# Shaping a minibinder for an Aspergillus dehydratase

A single cysteine sits among the hydrophobic and charged side chains of a mostly helical site on 4a-hydroxytetrahydrobiopterin dehydratase from Aspergillus. This enzyme is the target of a 63-residue minibinder. All structures and binding effects here are computed predictions, not experimental findings.

Target sequence, possibly one domain of the protein: MASTNAAQWSEGTDHAEADPLLNTLLQQGWQLNDDANAIRKYFRFNTYTKVMDYANCIAIKSKRANHHSELTLKARSVTVLWTTHVPKGLSMKDLRMAEFCEMAAKEMVLAVEGGQEEECGPCGG

Starting binder: GEVVYRRFRVYFSDNVDPDVEALVKRILDRASNGGGDDEDDRRLLRFLERLLDSPDVRIEIED

Here is the predicted structure of the unmutated complex.
């Protein structure tokens, strides 16, 4: 009987530990890529300073964990992608780093998750 | 040196990365202006401990 989870796990990943964490992250808006070996989420922030502060939190944690993401930074957003190259696949490190990314977004006093627009209007800048 | 942000007492060692110091200061300054309660403050402390895990920065909540 075939497993119904969609992820392409990195070799050695404990599926019993990983599946509930992945399900939680998917509920929080993370998405698997087409190959199901990476997860990605888009975060909106109302200032560029928050974008850069968020990215620096991820960078600091990535260095300490020795595990690095793909980050795409724009004026009001960060897109974060986690995957593992060796062994290739989605790993527990990817999931734990995504969990940290959620904590960081919450504590940065936050960033409109899910792309909600602010109503300040078009001022300068 | 030691800096105070509302209820947070923060010590930065001489070895701290200046970019880390600046980041921590911005986060705490923002939180101090946000009007959080005790639960919010303790959650932020746990996040900063997870972020930094470093002897170069020590953070305590007063009271």
């Amino acid at each position: 009987m075939a497993s119904t989870n969609a992820a392409q796990w990195s070799e050695g990943t404990d599926h019993a530990e990983a599946d509930p964490l992945l399900n939680t992250l998917l509920q929080q808006g993370w998405q698997l890529n087409d190959d199901a070996n990476a997860i990605r989420k888009y975060f909106r922030f109302n200032t560029y300073t928050k974008v850069m502060d968020y990215a620096n939190c991820i960078a600091i944690k990535s260095k300490r964990a020795n595990h690095h993401s793909e980050l795409t930074l724009k004026a009001r957003s960060v897109t974060v992608l986690w995957t593992t190259h060796v062994p290739k696949g989605l790993s527990m490190k990817d999931l734990r780093m995504a969990e940290f990314c959620e904590m960081a977004a919450k504590e940065m006093v936050l960033a409109v998750e899910g792309g909600q627009e602010e109503e300040c209007g078009p001022c300068g800048g | 040196g030691e800096v105070v942000y509302r209820r947070f007492r923060v010590y930065f060692s001489d070895n701290v990365d200046p970019d880390v110091e600046a980041l921590v200061k911005r986060i705490l300054d923002r939180a101090s202006n946000g009007g959080g309660d005790d639960e919010d403050d303790r959650r932020l402390l746990r996040f900063l401990e997870r972020l930094l895990d470093s002897p170069d920065v020590r953070i305590e909540i007063e009271d």

Each mutant is made from the best design so far and compared with it.

## 1. Position 52

Binder Leu52, at the end of the second helix, hydrogen-bonds through its backbone to target Arg64. With tryptophan in place of Leu52, does predicted binding go down?

Yes, it goes down, and the starting design stays. The mutant cannot be placed reliably on the target. A backbone bond needs no large side chain, and the bulky ring may be hard to accommodate.

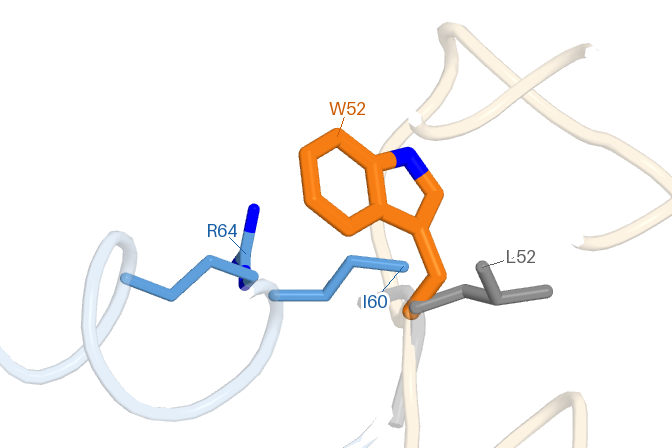
Tryptophan in place of binder Leu52 near target Ile60 and Arg64, with the old side chain gray, the new one orange and target residues blue. Here and below, any dashes link polar atoms that lie close in one sampled model; a bond that most other predictions lack is treated as absent in the text.

## 2. Positions 27 and 43

Binder Ile27 rests against target Met108, while binder Arg43 forms a salt bridge with target Glu107 and lies against the like-charged Lys106. With proline in place of Ile27 and glutamate in place of Arg43, is affinity predicted to fall or rise?

It falls sharply, and both replacements are dropped. No dependable binding arrangement emerges. Proline probably disrupts the first helix, and glutamate may be repelled by target Glu107.

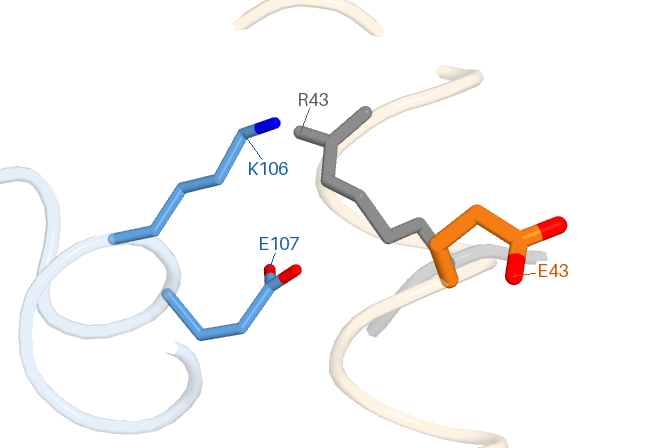
Glutamate in place of binder Arg43, overlaid on the earlier design's pose beside target Lys106 and Glu107.

## 3. Positions 27 and 43

Binder Ile27 still touches target Met108, and binder Arg43 still pairs with target Glu107. How does modelled binding shift, if at all, with valine in place of Ile27 and glutamate in place of Arg43?

It shifts downward, and neither is kept. The mutant's position is again uncertain. The milder loss suggests that valine is less harmful than proline, but a shorter side chain at 27 and a reversed charge at 43 could each contribute.

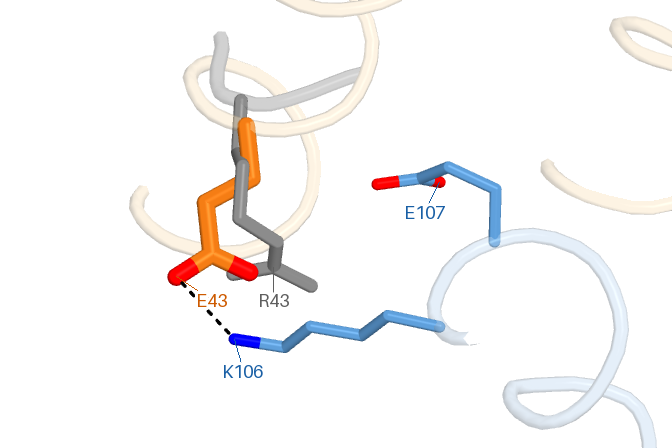
Glutamate in place of binder Arg43, with target Lys106 and Glu107.

## 4. Position 61

Binder Ile61 lies in the third strand and has no consistent contact with the target. Should leucine in place of Ile61 go forward into affinity maturation?

Yes, it is predicted to boost binding, and this mutant becomes the best design so far. Leu61 also stays clear of the target, although binder Arg30 now touches target Glu113 and forms a salt bridge with it. The contacts do not explain how the distant replacement helps.

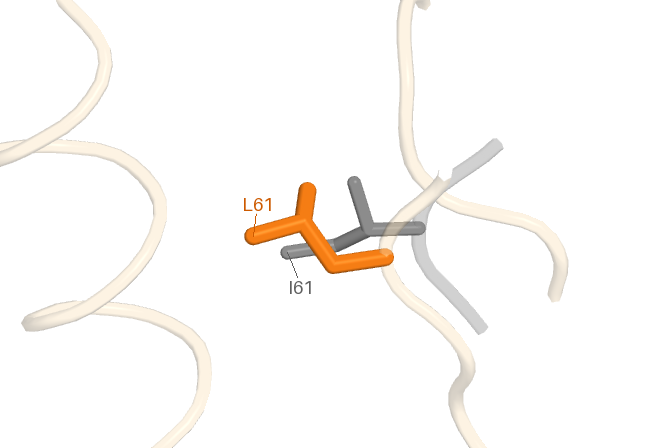
Leucine in place of binder Ile61, with no target residue near enough to draw.

## 5. Positions 46 and 51

Binder Arg46 grazes target Met103, and binder Leu51 nestles against target Cys57, Ile60 and Phe100. With glutamine in place of Arg46 and phenylalanine in place of Leu51, does predicted binding drop?

Yes, it drops steeply, and both are discarded. Phe51 reaches the same hydrophobic residues, Gln46 makes no steady contact, and binder Arg30 loses target Glu113. A rigid ring may fit this patch poorly, though the replacement at 46 could share the blame.

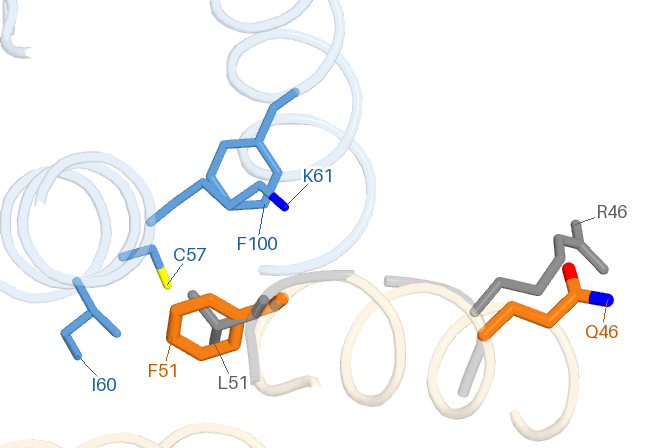
Phenylalanine in place of binder Leu51 and glutamine in place of Arg46, with target Cys57, Ile60, Lys61 and Phe100.

## 6. Positions 46 and 51

Binder Arg46 again skims target Met103, with binder Leu51 on the patch around target Cys57. Does a mutant with lysine in place of Arg46 and arginine in place of Leu51 lose or gain computed affinity?

It loses a great deal and is set aside. No trustworthy complex is predicted. Lysine preserves the charge at 46, so the likelier cause is the charge forced onto a hydrophobic patch at 51.

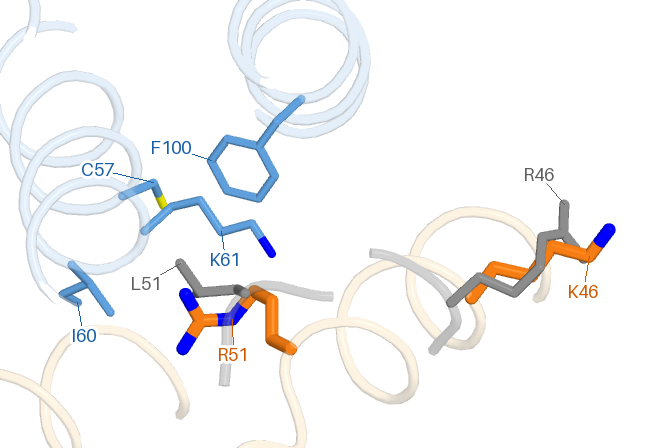
Arginine in place of binder Leu51 and lysine in place of Arg46, overlaid on the earlier design's pose near target Cys57, Ile60, Lys61 and Phe100.

## 7. Positions 30 and 52

Binder Arg30 forms salt bridges with target Asp53 and Glu113 and touches Lys50 and Ala111. Binder Leu52 bonds through its backbone to target Arg64. Which way, if any, does predicted binding move with tyrosine in place of Arg30 and valine in place of Leu52?

It moves upward, and both join the best design so far. Tyr30 hydrogen-bonds to target Asp53 and lies against Ala111 and Glu113, while Val52 keeps the backbone bond. Binder Asn33 now touches target Val112 and hydrogen-bonds to its backbone. The ring may steady the binder against this loop, but valine's share is unknown.

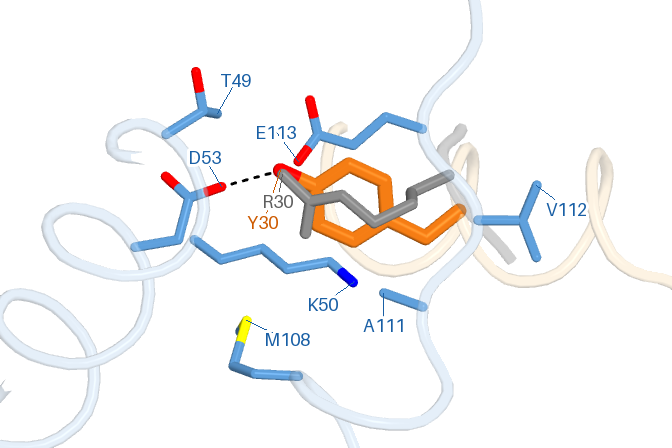
Tyrosine in place of binder Arg30, with target Asp53, Ala111, Val112 and Glu113.

## 8. Positions 30 and 50

Binder Tyr30 spans target Asp53, Ala111 and Glu113. Binder Arg50 touches target Phe100 and Met103, and its backbone bonds to the like-charged Lys61. Should lysine in place of Tyr30 and aspartate in place of Arg50 be carried forward?

No, together they are predicted to undermine binding. Lys30 forms salt bridges with target Asp53 and Glu113, and Asp50 forms one with target Lys61. However, position 50 no longer reaches target Phe100 or Met103, and binder Asn33 loses its bond to target Val112. The new charge pairs apparently fail to compensate.

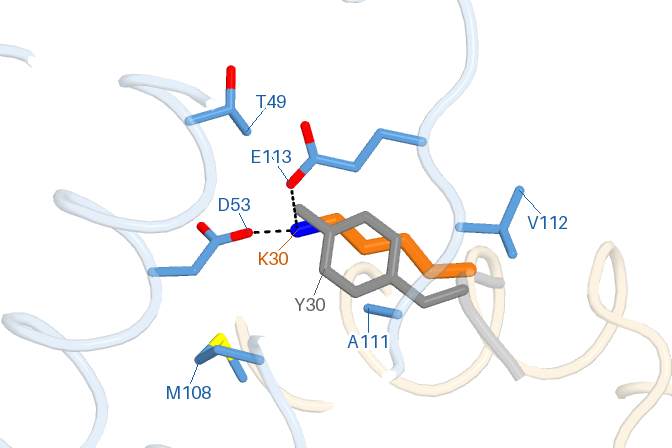
Lysine in place of binder Tyr30, with target Asp53, Ala111, Val112 and Glu113.

## 9. Positions 23 and 52

Binder Leu23 sits against target Asp53, Asn56 and Cys57, and binder Val52 makes the backbone bond to target Arg64. With glycine in place of Leu23 and tyrosine in place of Val52, does modelled binding weaken?

Yes, it weakens greatly, and neither is retained. The placement on the target is unreliable. Glycine removes a contacting side chain and may loosen the helix, while tyrosine adds bulk where tryptophan fared poorly.

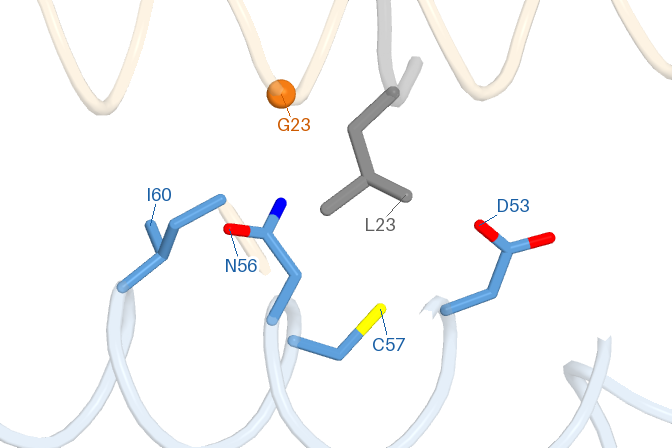
Glycine in place of binder Leu23, with target Asp53, Asn56, Cys57 and Ile60.

## 10. Position 23

Binder Leu23 covers target Asp53, Asn56 and Cys57. With phenylalanine in place of Leu23, is affinity expected to be lost or gained?

Much is lost, so leucine stays. Phe23 keeps target Asn56 and Cys57 and trades Asp53 for Ile60 and Met108. Binder Asp17 gains a salt bridge with target Lys63, but binder Tyr30 leaves target Ala111 and Glu113, and binder Asn33 loses its bond to target Val112. The larger ring may lever the first helix away from that loop.

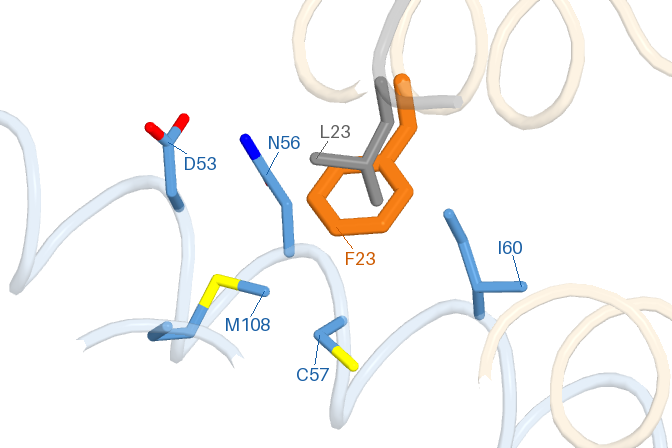
Phenylalanine in place of binder Leu23, with target Asp53, Asn56, Cys57, Ile60 and Met108.

## 11. Positions 23 and 50

Binder Leu23 adjoins target Cys57, while binder Arg50 meets target Lys61, Phe100 and Met103. How does predicted binding respond to phenylalanine in place of Leu23 and tyrosine in place of Arg50?

It shifts far downward, and both are dropped. No convincing complex forms in the model. Phe23 is already costly alone, so this shows only that tyrosine does not rescue it.

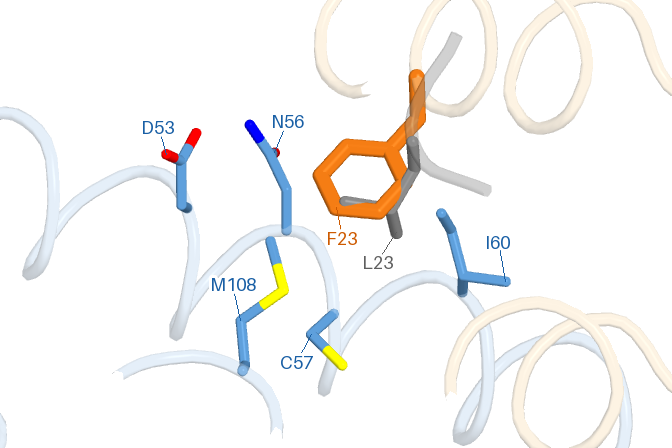
Phenylalanine in place of binder Leu23, near target Asp53, Asn56, Cys57, Ile60 and Met108.

## 12. Positions 26 and 43

Binder Arg26 forms a salt bridge with target Asp53, as binder Arg43 does with target Glu107. Do lysine in place of Arg26 and lysine in place of Arg43 belong in the next design?

No, they are predicted to undermine binding severely, and the mutant's position is uncertain. Both charges are preserved, so arginine's reach or its broad hydrogen-bonding tip may matter at one or both positions.

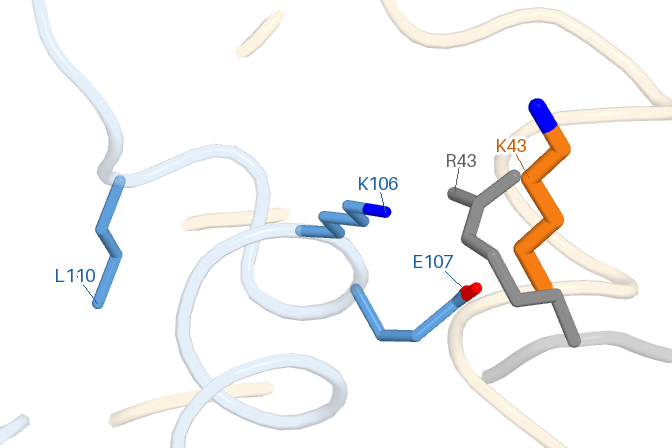
Lysine in place of binder Arg43, with target Lys106, Glu107 and Leu110.

## 13. Positions 44 and 50

Binder Leu44 leans on target Glu107, and binder Arg50 touches target Phe100 and Met103 beside Lys61. With asparagine in place of Leu44 and tyrosine in place of Arg50, does computed binding decline?

Yes, it declines heavily, and neither is kept. No reliable placement is found. Asparagine is polar and a poor helix former, and tyrosine lacks arginine's flexibility, so either could be responsible.

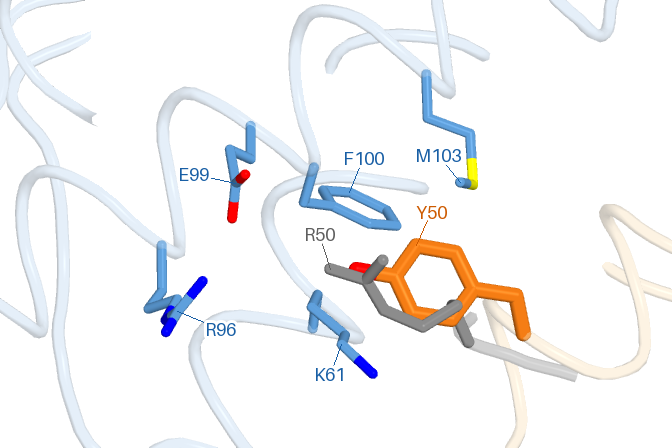
Tyrosine in place of binder Arg50, with target Lys61, Arg96, Glu99, Phe100 and Met103.

## 14. Position 30

Binder Tyr30 hydrogen-bonds to target Asp53 and contacts Ala111 and Glu113. Does lysine in place of Tyr30, on its own, lower or raise predicted affinity?

It lowers it, and tyrosine stays. Lys30 makes only a salt bridge with target Asp53. Binder Asn33 parts from target Val112, and binder Leu23 from target Asp53. Since arginine and lysine are both positive yet appear in lower-ranked designs, the ring's fit against the loop probably matters more than charge.

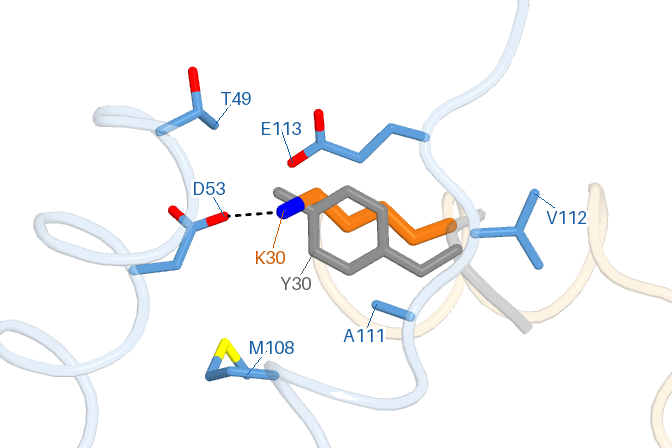
Lysine in place of binder Tyr30, near target Asp53, Ala111, Val112 and Glu113.

## 15. Positions 34 and 51

Binder Gly34 just brushes target Val112, and binder Leu51 contacts target Cys57, Ile60 and Phe100. How, if at all, does modelled binding change with alanine in place of Gly34 and methionine in place of Leu51?

It shifts upward, and both enter the best design so far. Ala34 settles against target Val112, and Met51 keeps leucine's partners. Binder Arg50 now touches target Glu99 and hydrogen-bonds to the backbone of target Arg96. Alanine may firm up the helix end, and flexible methionine may fit the patch more closely.

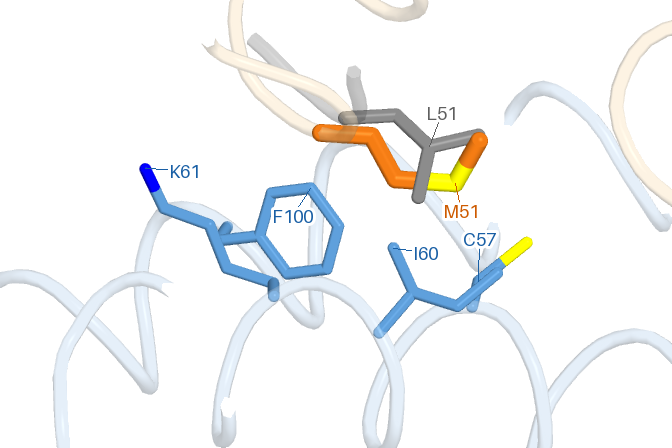
Methionine in place of binder Leu51, with target Cys57, Ile60, Lys61 and Phe100.

## 16. Position 51

Binder Met51 lies against target Cys57, Ile60 and Phe100. Should the design take leucine in place of Met51 while keeping Ala34?

No, this is predicted to weaken binding, so methionine stays. Leu51 touches the same residues, but binder Arg50 loses target Arg96 and Glu99. Methionine therefore contributes in its own right, perhaps by letting the second helix settle so that Arg50 reaches them. Alanine's separate effect remains untested.

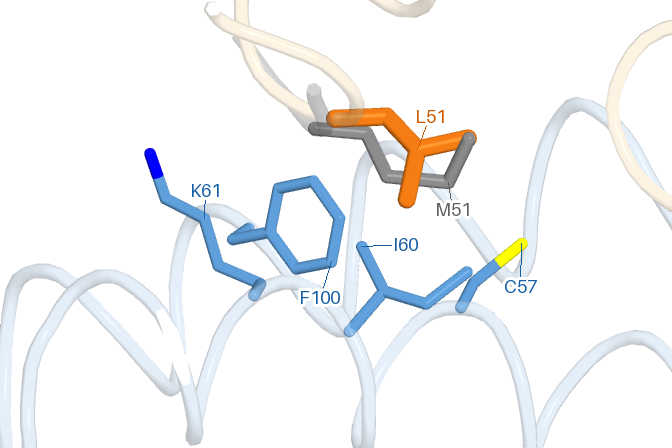
Leucine in place of binder Met51, with target Cys57, Ile60, Lys61 and Phe100.

## 17. Position 17

Binder Asp17, in a loop, makes glancing contact with target Lys63. With phenylalanine in place of Asp17, does predicted binding go down?

No, it stays about level, and aspartate is retained. Phe17 also only grazes target Lys63, so this position probably lies too far out for its chemistry to matter much.

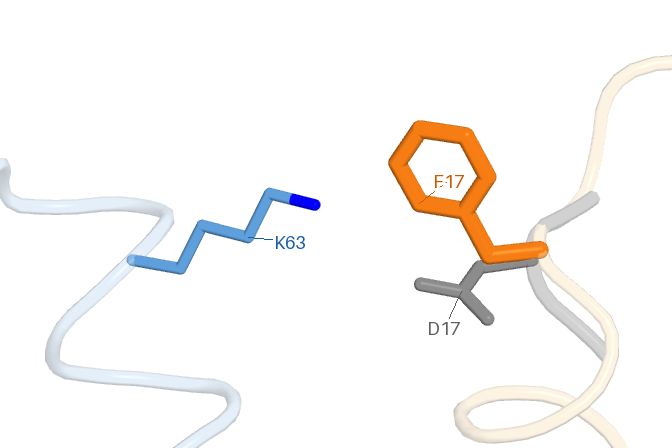
Phenylalanine in place of binder Asp17, with target Lys63.

## The resulting design

Mutant 15 is the best overall, with a confidently modelled interface and far better predicted binding than the start. It carries Tyr30, Ala34, Met51, Val52 and Leu61.

Final binder: GEVVYRRFRVYFSDNVDPDVEALVKRILDYASNAGGDDEDDRRLLRFLERMVDSPDVRIELED

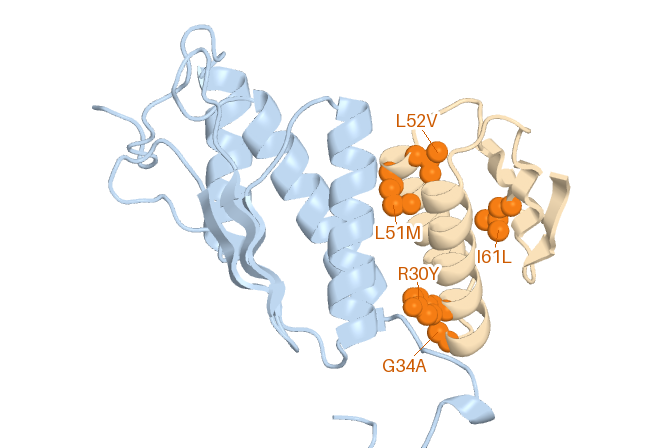
The final complex, with the target pale blue, the binder pale orange and side chains that differ from the start as orange spheres.

## What this target wants

The predictions favor a hydrophobic center over target Cys57, Ile60, Phe100, Met103 and Met108, supplied by binder Val20, Leu23, Ile27, Met51 and the unvaried Phe47. Shape matters here: leucine is preferred to phenylalanine at 23, and methionine to leucine at 51.

At the rim, they favor binder Arg26 and Arg43, paired with target Asp53 and Glu107, and binder Arg50, which reaches target Glu99 and Arg96. Binder Tyr30, Asn33 and Ala34 hold the target loop from Ala111 to Glu113, with tyrosine preferred to lysine at 30. Binder Val52 and Asp53 meet target Arg64 through their backbones, and a modest side chain suits 52. Leucine is favored at binder position 61 for unclear reasons, while 17 appears tolerant.

The predictions argue directly against phenylalanine at binder position 23 and tryptophan at 52. With less certainty, because these replacements come in pairs, they also discourage proline or glycine at 27 and 23 respectively, a ring or charge at 51, asparagine at 44, and the loss of arginine at 26, 43 or 50.